The target was a bacteriophage protein with the sequence: MSQFIGTSMPRGFAGEITRGFFDFTTEVHKNNGTVTAFGVPVKLDGQTVAATTANTDAVYGFAVREYGQVDAAGVQKADILTVLRRGYMVVKTAGGTPALGGTVYLKTDGTITADKGTNTAIPGCTFMGAADASGLVEIAFNI

The starting minibinder was: GWRDLVFEEGGRTKVSRVREEYLKEFKDEDLIRAFAIRMRYLDPRYREEFRRAIEEFLRERDER

The two are predicted to dock like this:
Amino acid sequence: MSQFIGTSMPRGFAGEITRGFFDFTTEVHKNNGTVTAFGVPVKLDGQTVAATTANTDAVYGFAVREYGQVDAAGVQKADILTVLRRGYMVVKTAGGTPALGGTVYLKTDGTITADKGTNTAIPGCTFMGAADASGLVEIAFNI
Amino acid sequence: GWRDLVFEEGGRTKVSRVREEYLKEFKDEDLIRAFAIRMRYLDPRYREEFRRAIEEFLRERDER
């Protein structure tokens, strides 16, 4: 068993649902081919989902990491993916200093940040604390 | 439309959703994997019951 023993393992990976005993809502969606990472925001593209690429995109949810869905480089390769619509998840911030209750913003490249600047608030989305050394942080979405 | 897999864990309702057209489009193994993400977050006592719920949900698709 290759698992890390104990509770000191970081909140481990982008796309991990963190409060699984709490109620959360997920949807299974076809990937239009552009969602290549976990714990990232996605938008609707017709009946599929797509990666966000601009701060004007309407965030529909966040890509959930399913066990065994990564190649050796950690890149998502699935034609079908699970999208978190309501719940708590680990994401990797692209900047700023997340703090409990802080607003999650969408950057002009479609990634997320704690920095307001010219970035766009993601409705219903807040940080649940500080980021760890790797930039991983828990968010709450539509709770 | 949407099809909901609804599961009760100790009185708490857990919902996973999929569009009806995807139930016919994707292989069972892909659908099972997508729904099974929830098993990691269930109390172990409910995992077999949830596995059966997934199987029944997919079987109902086949009966239509």

All structures and binding effects described here were predicted by computation, not measured.

## Step 1: F26K

Binder Phe26, in a loop, rested against target Lys30, Asp79 and Ile80. With lysine there, predicted binding was weaker, and no reliable complex emerged. The ring probably supplied nonpolar packing that a flexible, charged side chain could not replace.

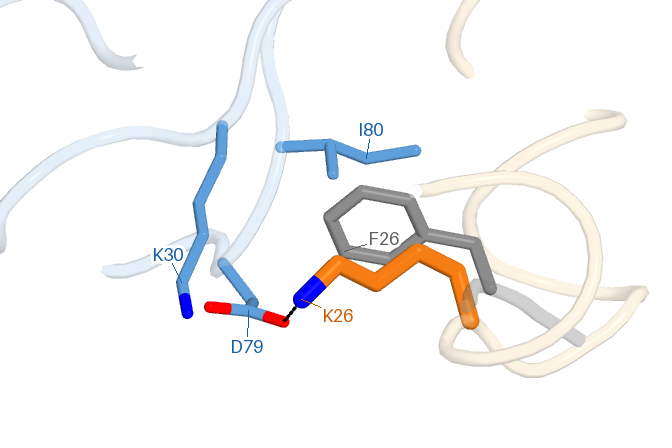
F26K, with the old side chain in gray, the new one in orange, and target Lys30, Asp79 and Ile80 in blue. Each close-up shows one of several predicted models, with close polar atoms joined by dashes; only those that persist from model to model count as bonds in the text.

## Step 2: R19L

Arg19, on the binder's second strand, only grazed target Val28 and Gln47. The leucine variant was inferior by the score. Its placement was uncertain, and such faint original contacts did not explain the loss.

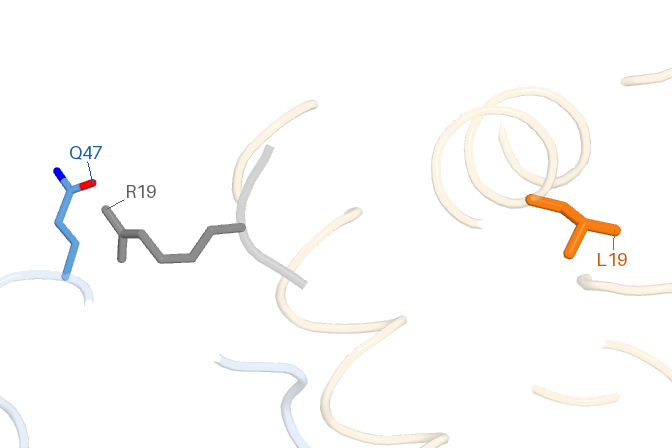
R19L beside target Gln47.

## Step 3: R19N+F35M

Binder Arg19 became asparagine, while Phe35, which met target Val28 from the second helix, became methionine. Predicted binding weakened, with no dependable geometry. Losing the ring against Val28 may have mattered, but the changes were not separated.

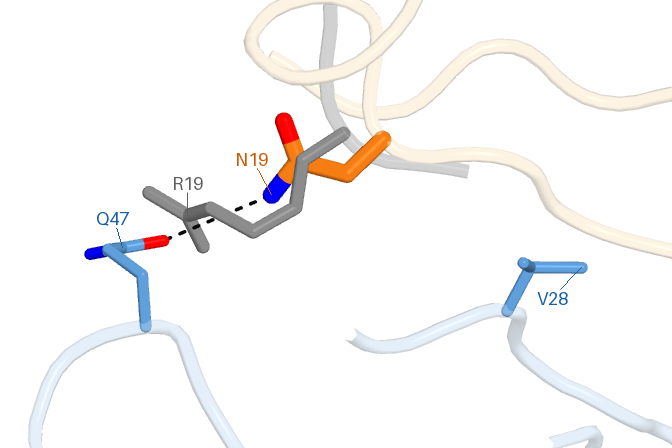
R19N with target Val28 and Gln47.

## Step 4: Y22T

From the binder's first helix, Tyr22 lay across target Val28, His29 and Lys30 and hydrogen-bonded to the backbone of Gln47. Threonine gave stronger predicted binding, and this variant became the parent sequence. Thr22 touched target Ile80 instead, and binder Lys14 lost a hydrogen bond to the target's Phe21 backbone. The contacts offered no clear explanation, though a smaller residue may have let the helix settle more comfortably.

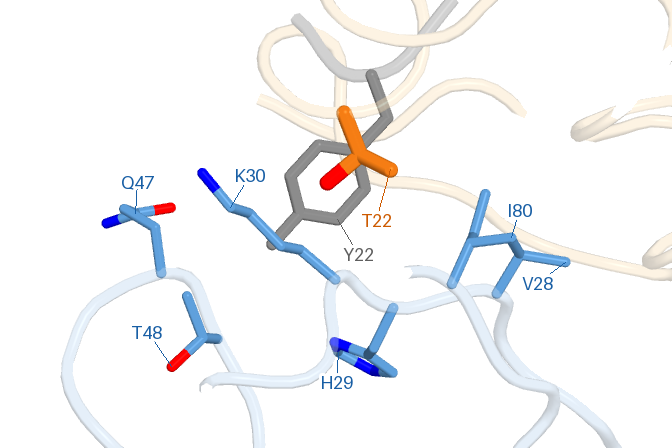
Y22T among target Val28, His29, Lys30, Gln47 and Ile80.

## Step 5: Y41R

Tyr41, in the binder's second helix, nestled against target Ile17, Gly20 and Phe24 and hydrogen-bonded to the Ile17 backbone. Arginine made predicted binding far weaker and left the complex ill defined. This largely nonpolar patch presumably suited an aromatic ring better than a charge.

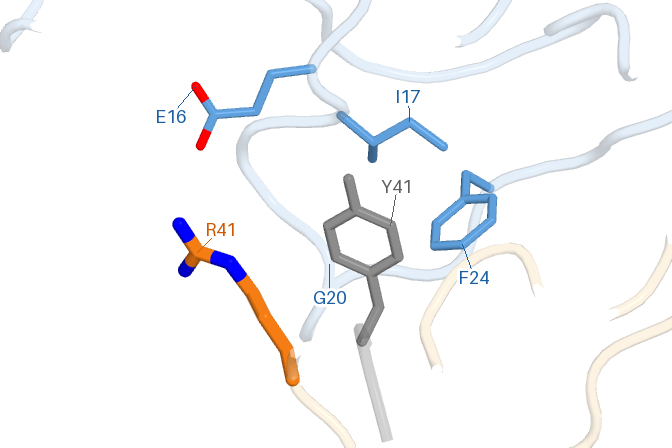
Y41R with target Glu16, Ile17, Gly20 and Phe24.

## Step 6: E21M

Binder Glu21, in the first helix, merely brushed target Gln47. By the score, methionine was far inferior, and the binder could not be placed reliably. So marginal a contact did not account for the size of the effect.

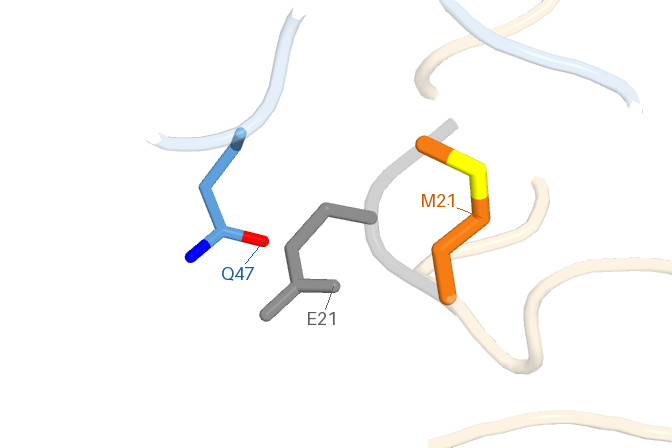
E21M near target Gln47.

## Step 7: V15T+V18I

Both changes fell on the binder's second strand, where Val15 skimmed target Thr26 and Val18 leaned on target Val28. The pair was superior by the score and entered the parent sequence. Thr15 lightly touched target Phe24, Thr25 and Thr26, while Ile18 stayed on Val28. Binder Ser16 gained a hydrogen bond to target Thr26, and binder Arg40 lost contact with target Arg65 and Tyr67. The strand may have fitted more closely, although neither change could be credited alone.

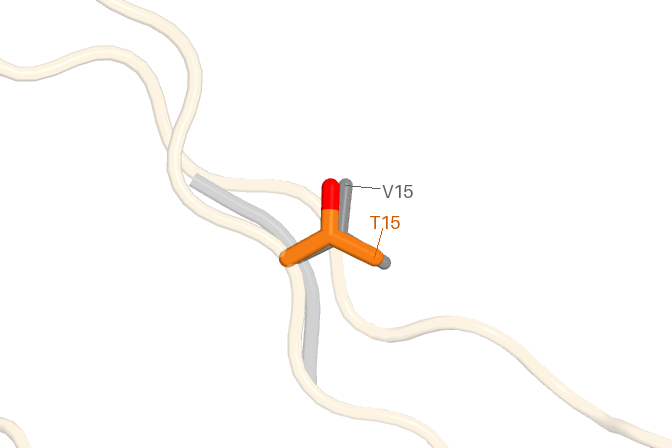
V15T, with no target residue near enough to draw.

## Step 8: A34Q

Ala34, in the binder's second helix, touched target Val28 and Ile80, and its backbone hydrogen-bonded to target Thr82. Glutamine strengthened predicted binding and was carried forward. It extended the packing to target Leu81 and formed hydrogen bonds with Glu66, Thr82 and the backbone at Ile80 and Thr82. Binder Arg40 also returned to target Tyr67. Glutamine's length apparently let it cross a nonpolar surface and reach polar partners with its amide.

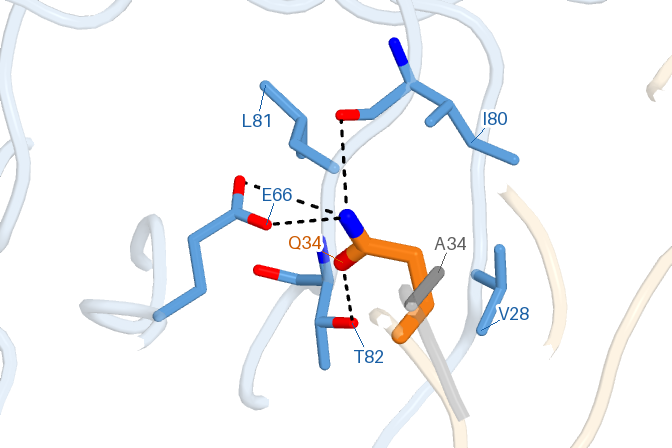
A34Q among target Val28, Glu66, Ile80, Leu81 and Thr82.

## Step 9: D4R+E9D+I37V

Binder Asp4 and Glu9, on the first strand, had no lasting target contact, whereas Ile37, in the second helix, met target Glu66 and Thr82. Predicted binding became much weaker, and no trustworthy arrangement was found. Either reduced packing or a disturbed binder fold could have been responsible.

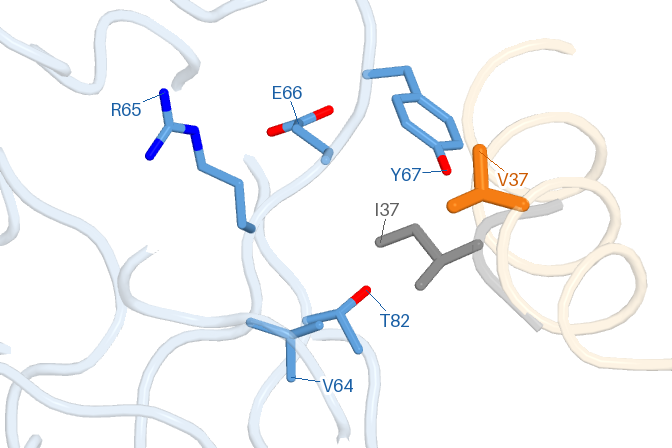
I37V with target Val64, Arg65, Glu66, Tyr67 and Thr82.

## Step 10: R19L+D30Q

Binder Arg19 now lay against target Gln47 and hydrogen-bonded to it, while Asp30, in the second helix, sat near the similarly charged target Asp79. The double change was far inferior by the score, its binding mode unresolved. Any relief of repulsion was apparently outweighed, perhaps partly by losing the Gln47 bond.

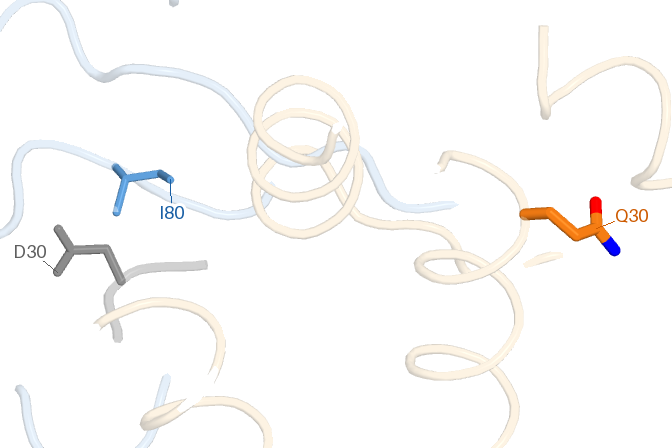
D30Q near target Ile80.

## Step 11: Q34P

Proline replaced binder Gln34, which linked target Val28, Ile80 and Leu81 with the polar Glu66 and Thr82. The result was far weaker predicted binding, without a credible complex. Proline lacks the side-chain amide and may also have strained the helix.

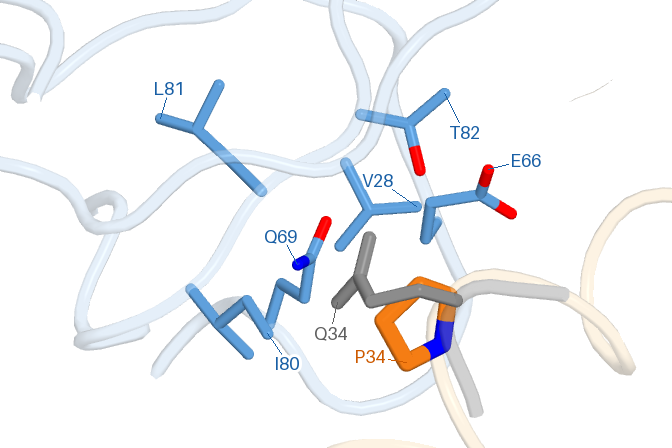
Q34P with target Val28, Glu66, Ile80, Leu81 and Thr82.

## Step 12: I37V+R38V

Binder Ile37 contacted target Glu66 and Thr82, and its helical neighbor Arg38 lay on target Phe24, hydrogen-bonding to that residue's backbone. Valines at both positions weakened predicted binding. Val37 added target Val64, while Val38 kept the Phe24 packing without the hydrogen bond. Binder Arg12 gained contacts with target Phe22 and Asp23, and binder Thr13 with Asp23, but these seemingly did not compensate.

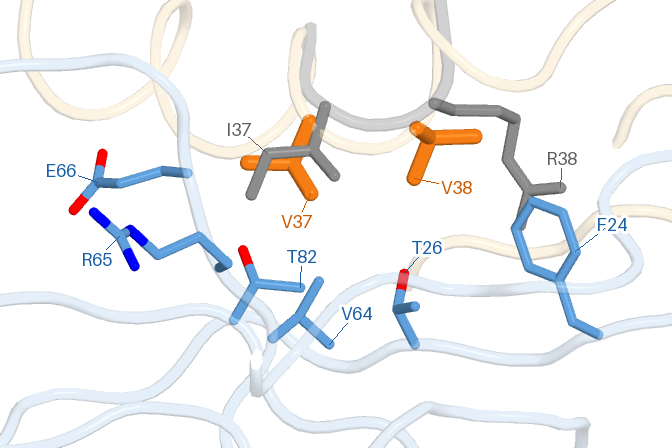
I37V+R38V with target Phe24, Thr26, Val64, Glu66 and Thr82.

## Step 13: D30A

Binder Asp30, close to target Asp79, was changed on its own. Alanine proved far inferior by the score and yielded no reliable placement. Interface charge did not explain this; aspartate may instead have stabilized the beginning of its helix, a role that would also fit step 10.

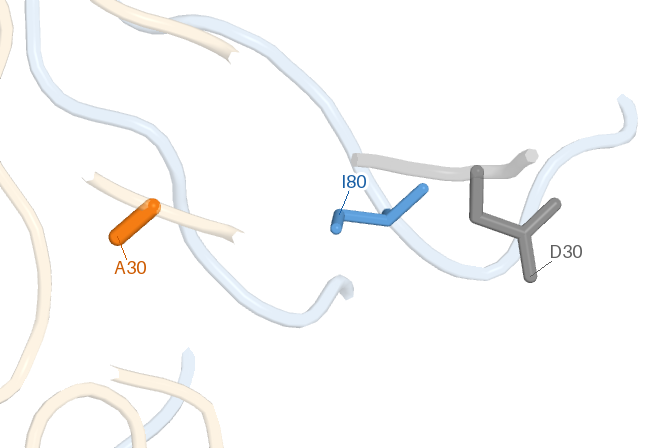
D30A near target Ile80.

## Step 14: R17Q+Q34A+Y41E

Binder Arg17 paired its backbone with target Thr26 and Val28 and formed a salt bridge with Glu27. It was changed along with binder Gln34, bonded to target Glu66 and Thr82, and binder Tyr41, seated on target Ile17 and Phe24. Predicted binding was much weaker and the geometry uncertain. Losing the salt bridge, the amide and the ring could each have contributed.

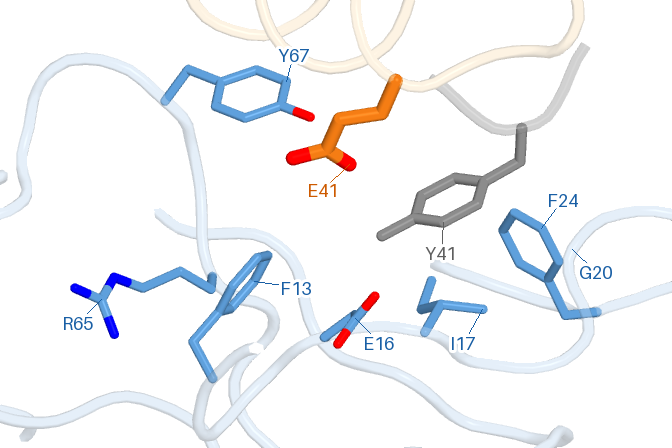
Y41E with target Glu16, Ile17, Gly20, Phe24, Arg65 and Tyr67.

## Step 15: D28R+Q34P+I37V

In the binder's second helix, Asp28 had no persistent target partner, while Gln34 and Ile37 both reached target Glu66 and Thr82. This combination was inferior to the parent sequence by the score. Arg28 remained unengaged and Val37 kept its partners. Pro34 retained target Val28, Ile80 and a backbone bond to Thr82, but lost Leu81 and Glu66, plausibly part of the cost.

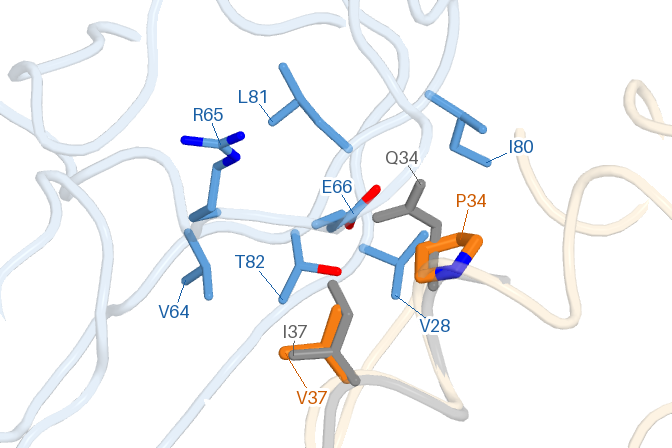
Q34P+I37V with target Val28, Glu66, Ile80, Leu81 and Thr82.

## Step 16: K14V+I37V+R38V

Binder Lys14, on the second strand, hydrogen-bonded to the target's Phe21 backbone and formed a salt bridge with Asp23. It became valine, as did binder Ile37, on target Glu66 and Thr82, and binder Arg38, on target Phe24. Predicted binding grew stronger, making this the parent sequence.

Val14 and Val38 both met target Phe24, Val38 also reached Thr26, and Val37 kept Glu66. Binder Arg12 engaged target Gly20 and Phe21. Binder Asp30 no longer sat near target Asp79, although binder Arg33 lost its salt bridge to target Glu66, and Gln34 its bond to the target's Thr82 backbone. Only K14V distinguished this variant from step 12, so it tipped the balance in this background, probably by completing a nonpolar cluster around Phe24.

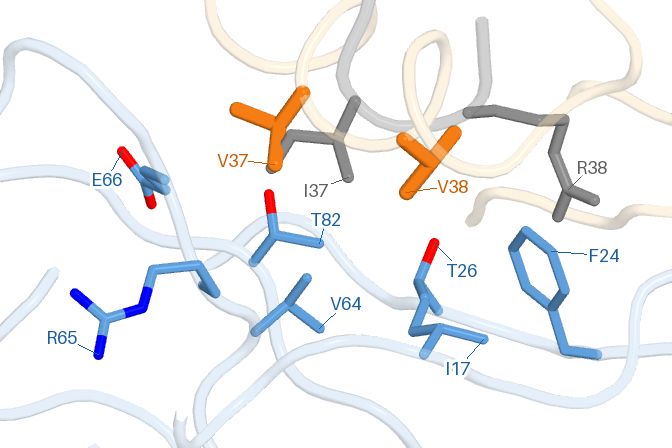
I37V+R38V with target Ile17, Phe24, Thr26, Val64, Glu66 and Thr82.

## Step 17: Q34V

Binder Gln34 still covered target Val28, Ile80 and Leu81 and hydrogen-bonded to Glu66 and Thr82. Valine was far inferior by the score. It kept Val28, Ile80 and a backbone bond to Thr82 but lost Leu81 and Glu66. Added packing by binder Arg19 and Val37 apparently could not replace glutamine's polar reach.

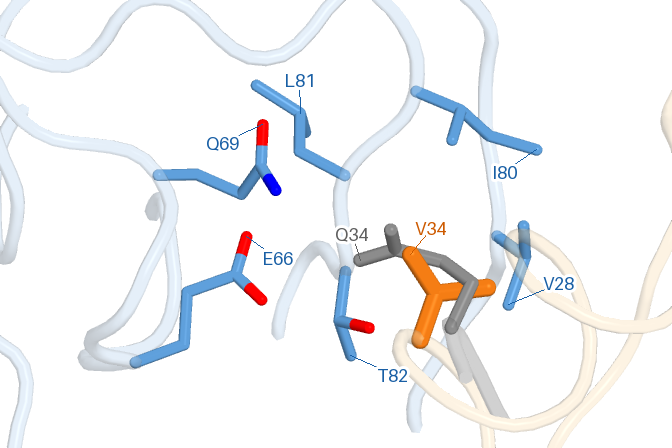
Q34V with target Val28, Glu66, Ile80, Leu81 and Thr82.

## Step 18: Q34P

The same binder glutamine, bridging target Val28 and Glu66, was changed to proline. Predicted binding was weaker than for the parent sequence. Pro34 made the contacts valine had, while binder Arg33 bonded to target Glu66 and the Ile80 backbone, perhaps cushioning the loss of the amide.

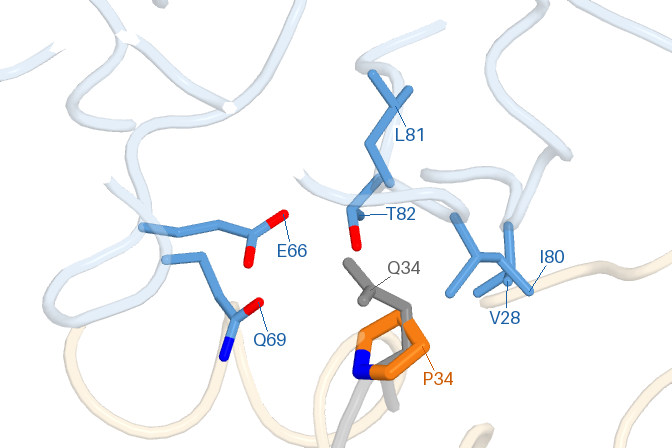
Q34P among target Val28, Glu66, Gln69, Ile80, Leu81 and Thr82.

## What the predictions favored

The best design came from step 16. It carried K14V+V15T+V18I+Y22T+A34Q+I37V+R38V, had a confidently modelled interface and was far superior to the start by the score.

Its sequence was: GWRDLVFEEGGRTVTSRIREETLKEFKDEDLIRQFAVVMRYLDPRYREEFRRAIEEFLRERDER

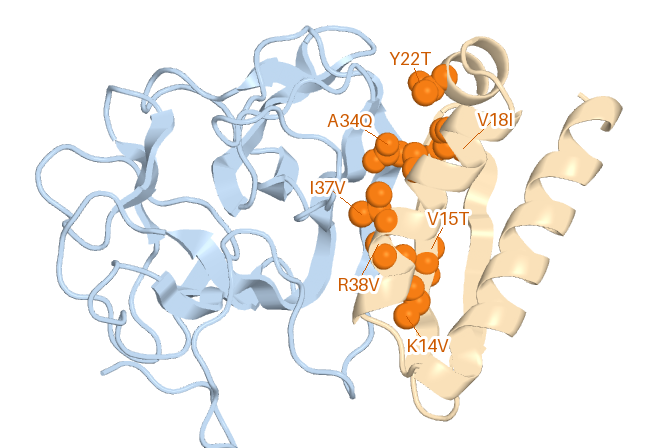
The final complex, with the target pale blue, the binder pale orange and side chains differing from the start as orange spheres.

The predictions favored a binder strand paired backbone to backbone with target Phe24, Thr26 and Val28, here through binder Thr13, Thr15 and Arg17, whose positive charge also met target Glu27. Nonpolar side chains flanked this pairing: binder Val14 and Val38 on target Phe24, and binder Ile18 and Phe35 on target Val28. Aromatic rings were preferred to positive charges at binder position 26, against target Lys30 and Ile80, and at position 41, against target Ile17. Threonine outperformed tyrosine at binder position 22. At position 34, glutamine, combining packing with hydrogen bonds to target Glu66 and Thr82, surpassed alanine, valine and proline.

The predictions disfavored shortening binder residues 37 and 38 together while Lys14 remained. They also disfavored the replacements tried at binder Arg19, Glu21 and Asp30, so a faint or seemingly repulsive contact was no sign that a residue was free to change.